Client: The target is Arabidopsis thaliana glutathione S-transferase TCHQD: MQLYHHPYSIDSQRVRLALEEKGIDYTSYHVNPITGKHMDPSFFRMNPNAKLPVFRNGSHIILDTIEIIEYLERIAEVSSGIEDATFNREVVEWMRKIREWESKLFTLAHIPDNRRLYVSKFLRMVVIARMAESPDLASAYHRKLREAYDTEDKLKDPGALRRSKDHLLRLLDEVETKLEGTTYLAGNEFSMADVMLIPVLARLSLLDLEEEYISSRKNLAEYWALVRRRPSYKKVIGRYFNGWRKYATLVKTWMFVRVRSLLRKY

The starting nanobody, numbered sequentially like the target, is: QVQLQESGGGLVQPGGSLRLSCAASGFTFSDYAMNWVRQAPGEGREWVSSISASGGHTYYADSVKGRFTIARDNVKNTLYLLMDSLKSDDTAVYYCARDWRYMNFNKPEFDSWGQGTQVTVSS

Structure prediction before any mutation:
Amino acid sequence: MQLYHHPYSIDSQRVRLALEEKGIDYTSYHVNPITGKHMDPSFFRMNPNAKLPVFRNGSHIILDTIEIIEYLERIAEVSSGIEDATFNREVVEWMRKIREWESKLFTLAHIPDNRRLYVSKFLRMVVIARMAESPDLASAYHRKLREAYDTEDKLKDPGALRRSKDHLLRLLDEVETKLEGTTYLAGNEFSMADVMLIPVLARLSLLDLEEEYISSRKNLAEYWALVRRRPSYKKVIGRYFNGWRKYATLVKTWMFVRVRSLLRKY
Amino acid sequence: QVQLQESGGGLVQPGGSLRLSCAASGFTFSDYAMNWVRQAPGEGREWVSSISASGGHTYYADSVKGRFTIARDNVKNTLYLLMDSLKSDDTAVYYCARDWRYMNFNKPEFDSWGQGTQVTVSS
């Protein structure tokens, strides 16, 4: 089983948490989306939406995060012969609800404009170069280019940004209320609903927003402290939130982008 | 309110073809695995085919494998069943059904149904 992902991608973290919690062995391939490597033609042919993560098991290629998690549930059930009672309708409804929040727009709105625009320009130039190199994929690359411009337009719309924040606040308030009665999101046992939520909280921590969104909610704060103690969290997220790894990743990524831009070698 | 409306049924000769459609409304179509189920006269309901929420994975009952093709259009919120090489045994009411999951691996658990469309295969 193979996973193409990036340690700081929310959806990548969701799939890796599911794999670790289920004890499923896999081969990890890092693909850094800021460097544009997810747009390389060989990867793009496998994944024309150029989204992470990409899960592969033999001839099965699964691109949707929730479908990957449900596939992993099926594999675990077949392997053990035991149906997982903690995977039920309530869990899927929580997964659906948590996914509805648009984390990309929210994240980009908290990054300094000069850095964001520099990287956005670099990635658009990478896409243009790939269209010239692989005419058979040009239509798919053109869609990615249009998506990049659409994202920039949304970032200029204060109404869109306010709606994203209000959505997150409603989601976290609903989670706070639920955690009043249960240890985990969908009950007293850890489930795939928690796998969907934990990377959202980790993103807020990465953006230095814990106080505003997490610490202000008693039950959510206790939950956040609890889930960070899990071995899966430490391996998938905690390891990469270590200061030197985070700093090394930022420096390596920024140097790659700057050198390629200066050489005009996209 | 979840609504599923089937269409495209009719009378066809053995060896003929039909395309069934199911228009979906009242829910986010792209977030649910979808199914075709049929019921022959005097028989119980028989699962025919499933498609994952994204459309990336399809599953078929052995009785229709190679002859039927399930597809979905998540922009138009429509589910399809292309039926080729029809036999008299395919005569049934065909139902569109929603699963609560994104992927069901030919183990469907239906939570909503359409009204059905009649397919009759006879000379």

Consultant: Every structure and every effect of a change described here is computed, not measured.

Client: How does predicted binding shift, if at all, with W100D/M103H?

Consultant: In the binder's CDR3, Trp100 rests against target Asn88, Arg89 and Val92, and Met103 against Glu67 and Tyr71. Predicted binding shifts sharply downward, so the start remains the reference. The mutant has no reliable placement. Losing hydrophobic bulk may be why, though neither change is tested alone.

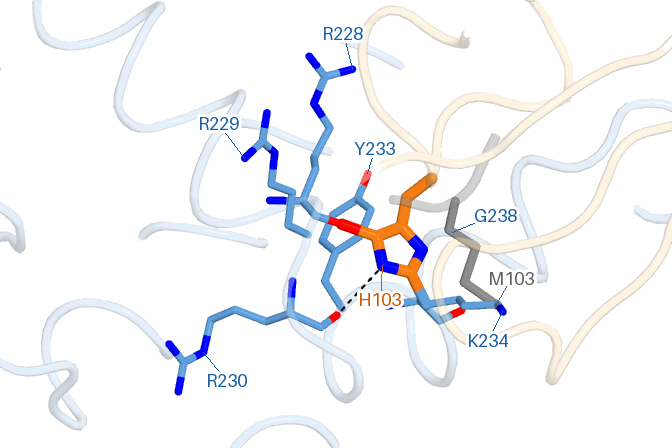
M103H near target Arg229, Tyr233 and Lys234, with the old binder overlaid on the new pose, the old side chain gray, the new orange and target residues blue. The close-ups each come from a single predicted structure, whose polar contacts are dashed; only those that persist from model to model count as bonds in the text.

Client: Which direction does modelled affinity move with M103S/N106W?

Consultant: Besides its packing, Met103 makes a backbone hydrogen bond to target Glu70, while Asn106 has no lasting partner. Predicted affinity moves slightly upward, making this the reference. Ser103 keeps that bond and adds a side-chain bond to Glu70. Trp106 lies against target Glu70, Glu73, Arg74 and Phe87 and hydrogen-bonds to Glu77. Its ring plausibly covers the carbon stems of those charged side chains, but either change could supply the gain.

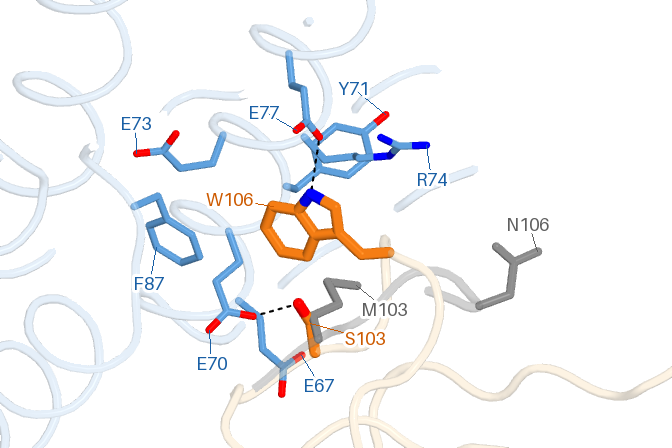
M103S/N106W with target Glu70, Glu73, Arg74, Glu77 and Phe87.

Client: What's A53H/H57V expected to do to binding?

Consultant: In CDR2, Ala53 bonds through its backbone to target Glu67, and His57 bonds to the backbone of target Ile61 and touches Ile62. The prediction is diminished binding, so the reference stays. His53 reaches target Asp64 and leans on Glu67, but Val57 only grazes Glu67, and binder Ser54 loses its backbone bond there. Valine's side chain cannot hydrogen-bond, and a bulkier residue 53 may displace the loop.

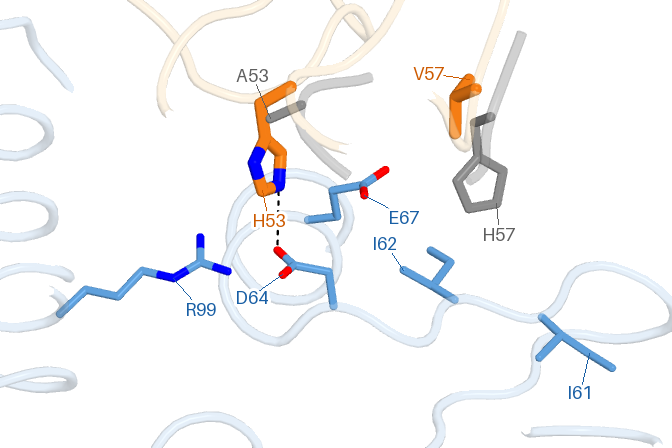
A53H/H57V with target Ile61, Ile62, Asp64 and Glu67.

Client: Would S103A/F105Q be a step backward?

Consultant: Ser103 bonds to target Glu70, and Phe105 sits against target Ile62, Tyr71 and Arg74. Yes, modelled binding worsens, and the pair is dropped. Ala103 retains only the backbone bond, Gln105 engages only Arg74, and binder Trp106 loses target Glu70, Glu73 and Glu77. Removing the hydroxyl and ring together seems to loosen this stretch of CDR3.

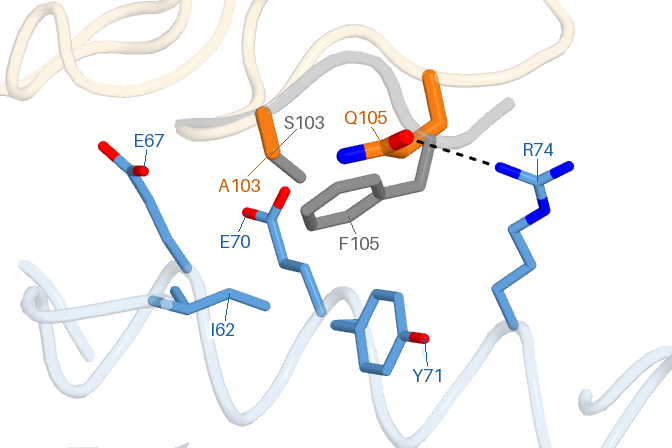
S103A/F105Q with target Ile62, Glu70, Tyr71 and Arg74.

Client: Is A53G/W106D predicted to leave the target bound more firmly than the reference does?

Consultant: Ala53 has its backbone bond to target Glu67, and Trp106 covers the target patch around Arg74 and Phe87. No, far less firmly by prediction, so neither change is kept. Gly53 and Asp106 merely brush Glu67 and Arg74 respectively, and binder Ser103 and Phe105 lose hydrogen bonds. A small acid probably suits the surrounding glutamates poorly, though glycine's flexibility may contribute.

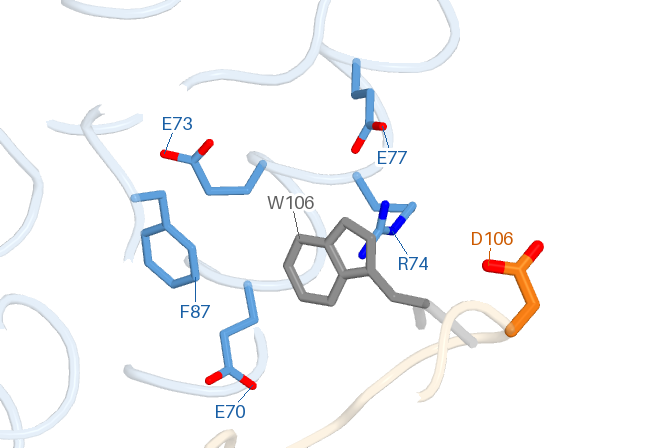
W106D with target Glu70, Glu73, Arg74, Glu77 and Phe87.

Client: Rate A53S/F105Y: helps, hurts, or neutral?

Consultant: Ala53 offers target Glu67 only its backbone, and Phe105 meets target Ile62, Tyr71 and Arg74. It helps predicted binding and becomes the reference. Ser53 adds a side-chain bond to Glu67. Tyr105 keeps Tyr71 and Arg74 and trades Ile62 for packing and a hydrogen bond with target His60, which binder His57 now engages too. Each change adds a hydroxyl that finds a partner, so both may contribute.

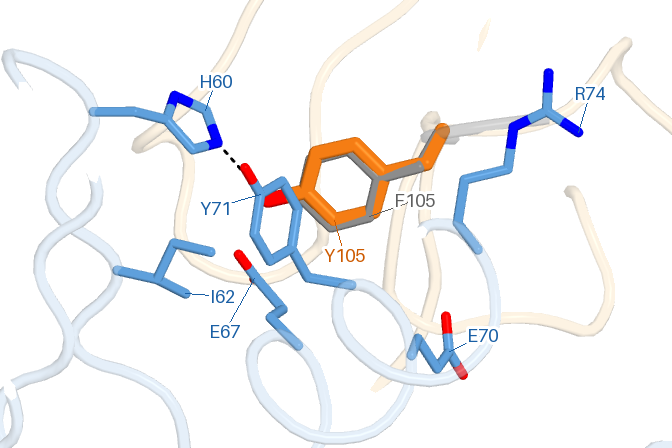
F105Y with target His60, Ile62, Tyr71 and Arg74.

Client: Could you tell me how predicted binding shifts with W100Y?

Consultant: Trp100 lies against target Asn88, Arg89 and Val92, with a backbone bond to Arg96. Computed binding shifts steeply downward, so tryptophan stays. No dependable pose emerges. Aromatic character alone appears insufficient, perhaps because this patch needs the larger indole.

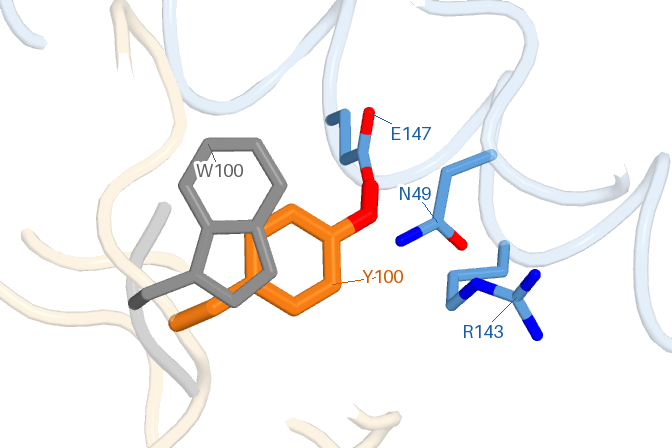
W100Y near target Asn49, Arg143 and Glu147, with the old binder overlaid on the new pose.

Client: Which way does computed affinity move with R101K?

Consultant: Arg101 makes only glancing contact with target Glu70 and Val92. Predicted affinity moves far downward, and the reference stands. The binder's position becomes uncertain even though the charge is preserved. Such light contacts don't explain the loss.

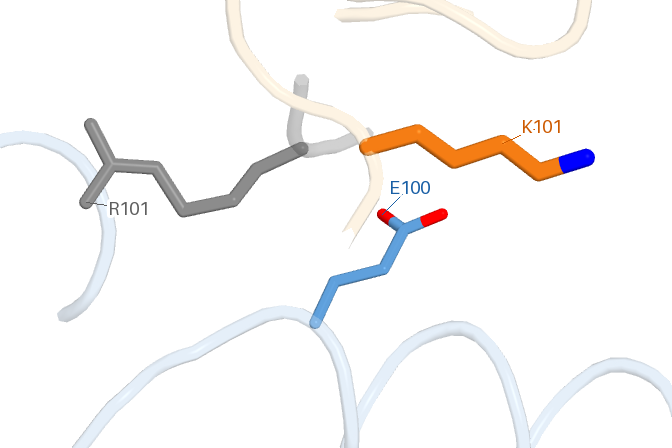
R101K near target Glu100, with the old binder overlaid on the new pose.

Client: What's D111S likely to do?

Consultant: Asp111 forms a salt bridge with target Arg89. The change is expected to diminish binding greatly and is not kept. No convincing complex results. Serine cannot supply the negative charge, which may help to seat the base of CDR3.

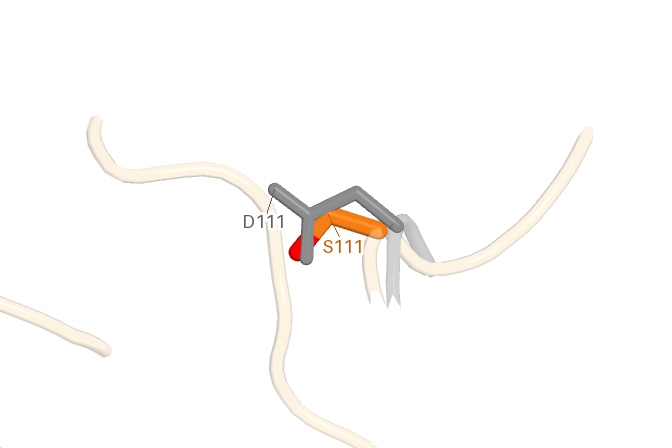
D111S, with the old binder overlaid on the new pose and no target residue close enough to draw.

Client: Would Y102W set this binder back?

Consultant: Tyr102 nestles among target Ile66, Val92 and Arg96, its backbone bonded to Glu70. Yes, predicted binding worsens severely, so tyrosine remains. There is no trustworthy pose to inspect, but the space between these helical residues may be too tight for tryptophan.

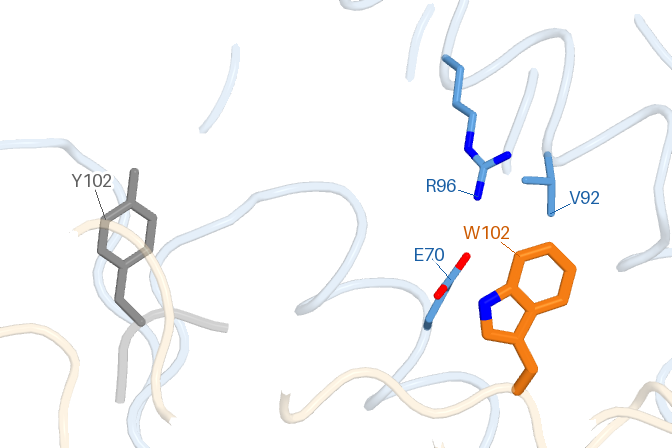
Y102W near target Glu70, Val92 and Arg96, with the old binder overlaid on the new pose.

Client: I'm curious whether the D31G mutant is expected to hold the target more firmly than the reference does.

Consultant: Asp31, in CDR1, touches target Arg96 and bonds to it through the backbone, but sits near the similarly charged target Glu100. Yes, more firmly in the prediction, and this becomes the reference. Gly31 keeps the backbone bond. Binder Thr28 gains a hydrogen bond to Glu100 and binder Tyr32 one to Arg96, although His57 loses its bond to target His60. Relief of charge repulsion probably lets CDR1 settle better.

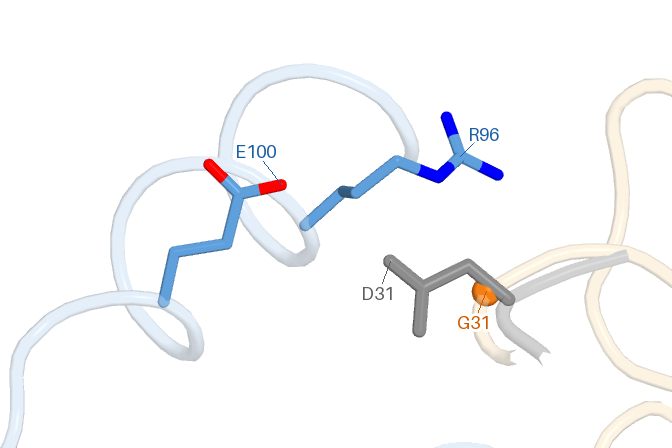
D31G with target Arg96 and Glu100.

Client: Does Y32E/W100D help, hurt, or do neither?

Consultant: Tyr32 packs against and bonds to target Arg96, while Trp100 covers target Asn88, Arg89 and Val92. It hurts predicted binding badly and is set aside. The mutant finds no clear docking position. Nearby arginines apparently cannot make acids adequate substitutes for these rings, though the share due to Y32E is unknown.

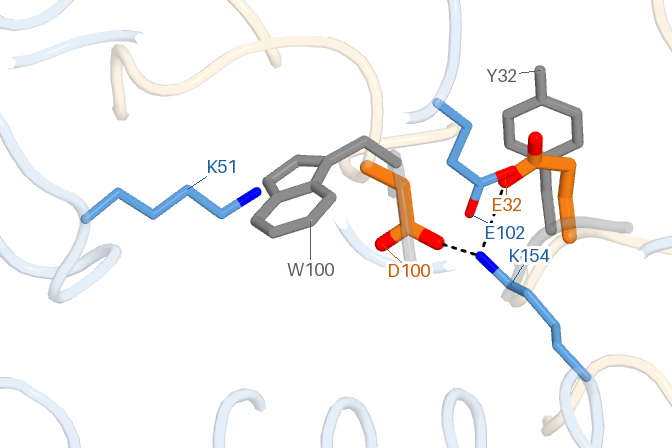
Y32E/W100D near target Lys51, Glu102 and Lys154, with the old binder overlaid on the new pose.

Client: How, if at all, does predicted binding shift with S103Y/Y105D?

Consultant: Ser103 bonds to target Glu70, and Tyr105 engages target His60, Tyr71 and Arg74. Modelled binding shifts far downward, leaving the reference unchanged. New contacts cannot be assigned reliably. Crowding at 103, loss of the ring at 105, or both could be responsible.

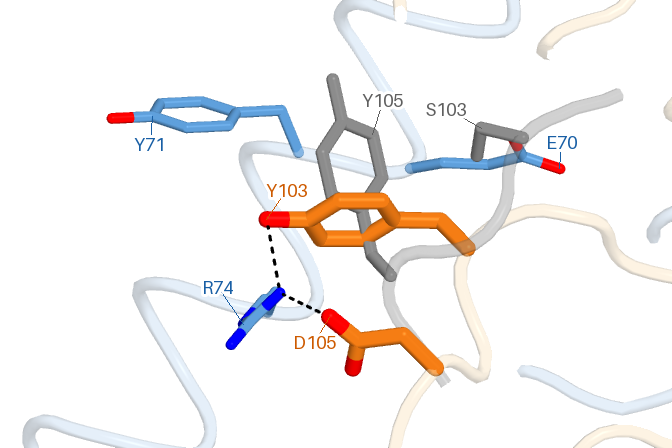
S103Y/Y105D near target Glu70, Tyr71 and Arg74, with the old binder overlaid on the new pose.

Client: Where does modelled affinity move with Y32D/Y102R?

Consultant: Both binder tyrosines press against target Arg96, and Tyr102 also meets target Ile66 and Val92. Predicted affinity moves sharply downward, so the reference holds. The pose is unresolved. Both rings are gone, and arginine at 102 might be repelled by Arg96, but the effects cannot be separated.

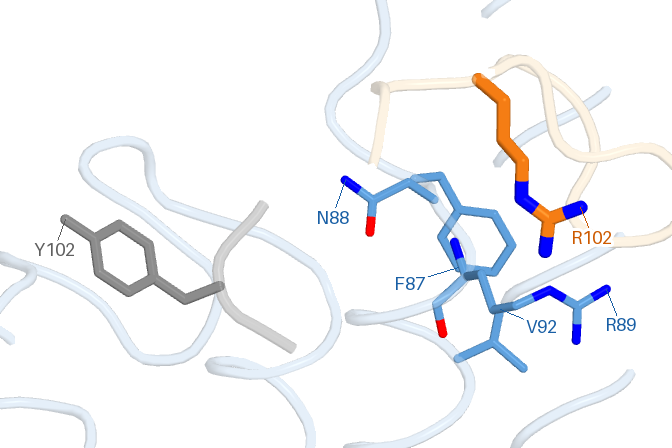
Y102R near target Phe87, Asn88, Arg89 and Val92, with the old binder overlaid on the new pose.

Client: Which design ranks highest overall?

Consultant: The one carrying D31G/A53S/M103S/F105Y/N106W, predicted to bind far better than the start: QVQLQESGGGLVQPGGSLRLSCAASGFTFSGYAMNWVRQAPGEGREWVSSISSSGGHTYYADSVKGRFTIARDNVKNTLYLLMDSLKSDDTAVYYCARDWRYSNYWKPEFDSWGQGTQVTVSS

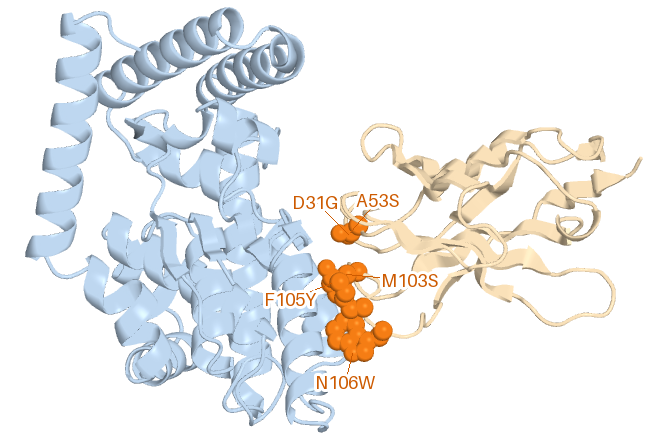
The final complex, target pale blue and binder pale orange, with side chains that differ from the start as orange spheres.

Client: What does this target want from a binder?

Consultant: The predictions favor an aromatic CDR3 spread over a mostly helical surface. That means Trp100 against target Asn88, Arg89 and Val92, Tyr102 among target Ile66, Val92 and Arg96, Tyr105 by target His60 and Tyr71, and Trp106 over target Arg74 and Phe87.

Around those rings they favor small hydrogen-bond donors facing acids: binder Ser52, Ser53 and Ser54 at target Glu67, and Ser103 at target Glu70. Binder His57 holds the target strand at Ile61, while uncharged Gly31 and aromatic Tyr32 suit target Arg96. The preferences at binder positions 32, 53, 57, 103, 105 and 106 rest on paired changes, so they are less certain.

They also favor keeping binder Arg101 and Asp111, although Arg101 makes little contact and binder Glu109 is the one paired with target Arg89 in the final design. They disfavor an acid near target Glu100, acids in place of the interface rings, and even the conservative swaps W100Y, R101K and Y102W.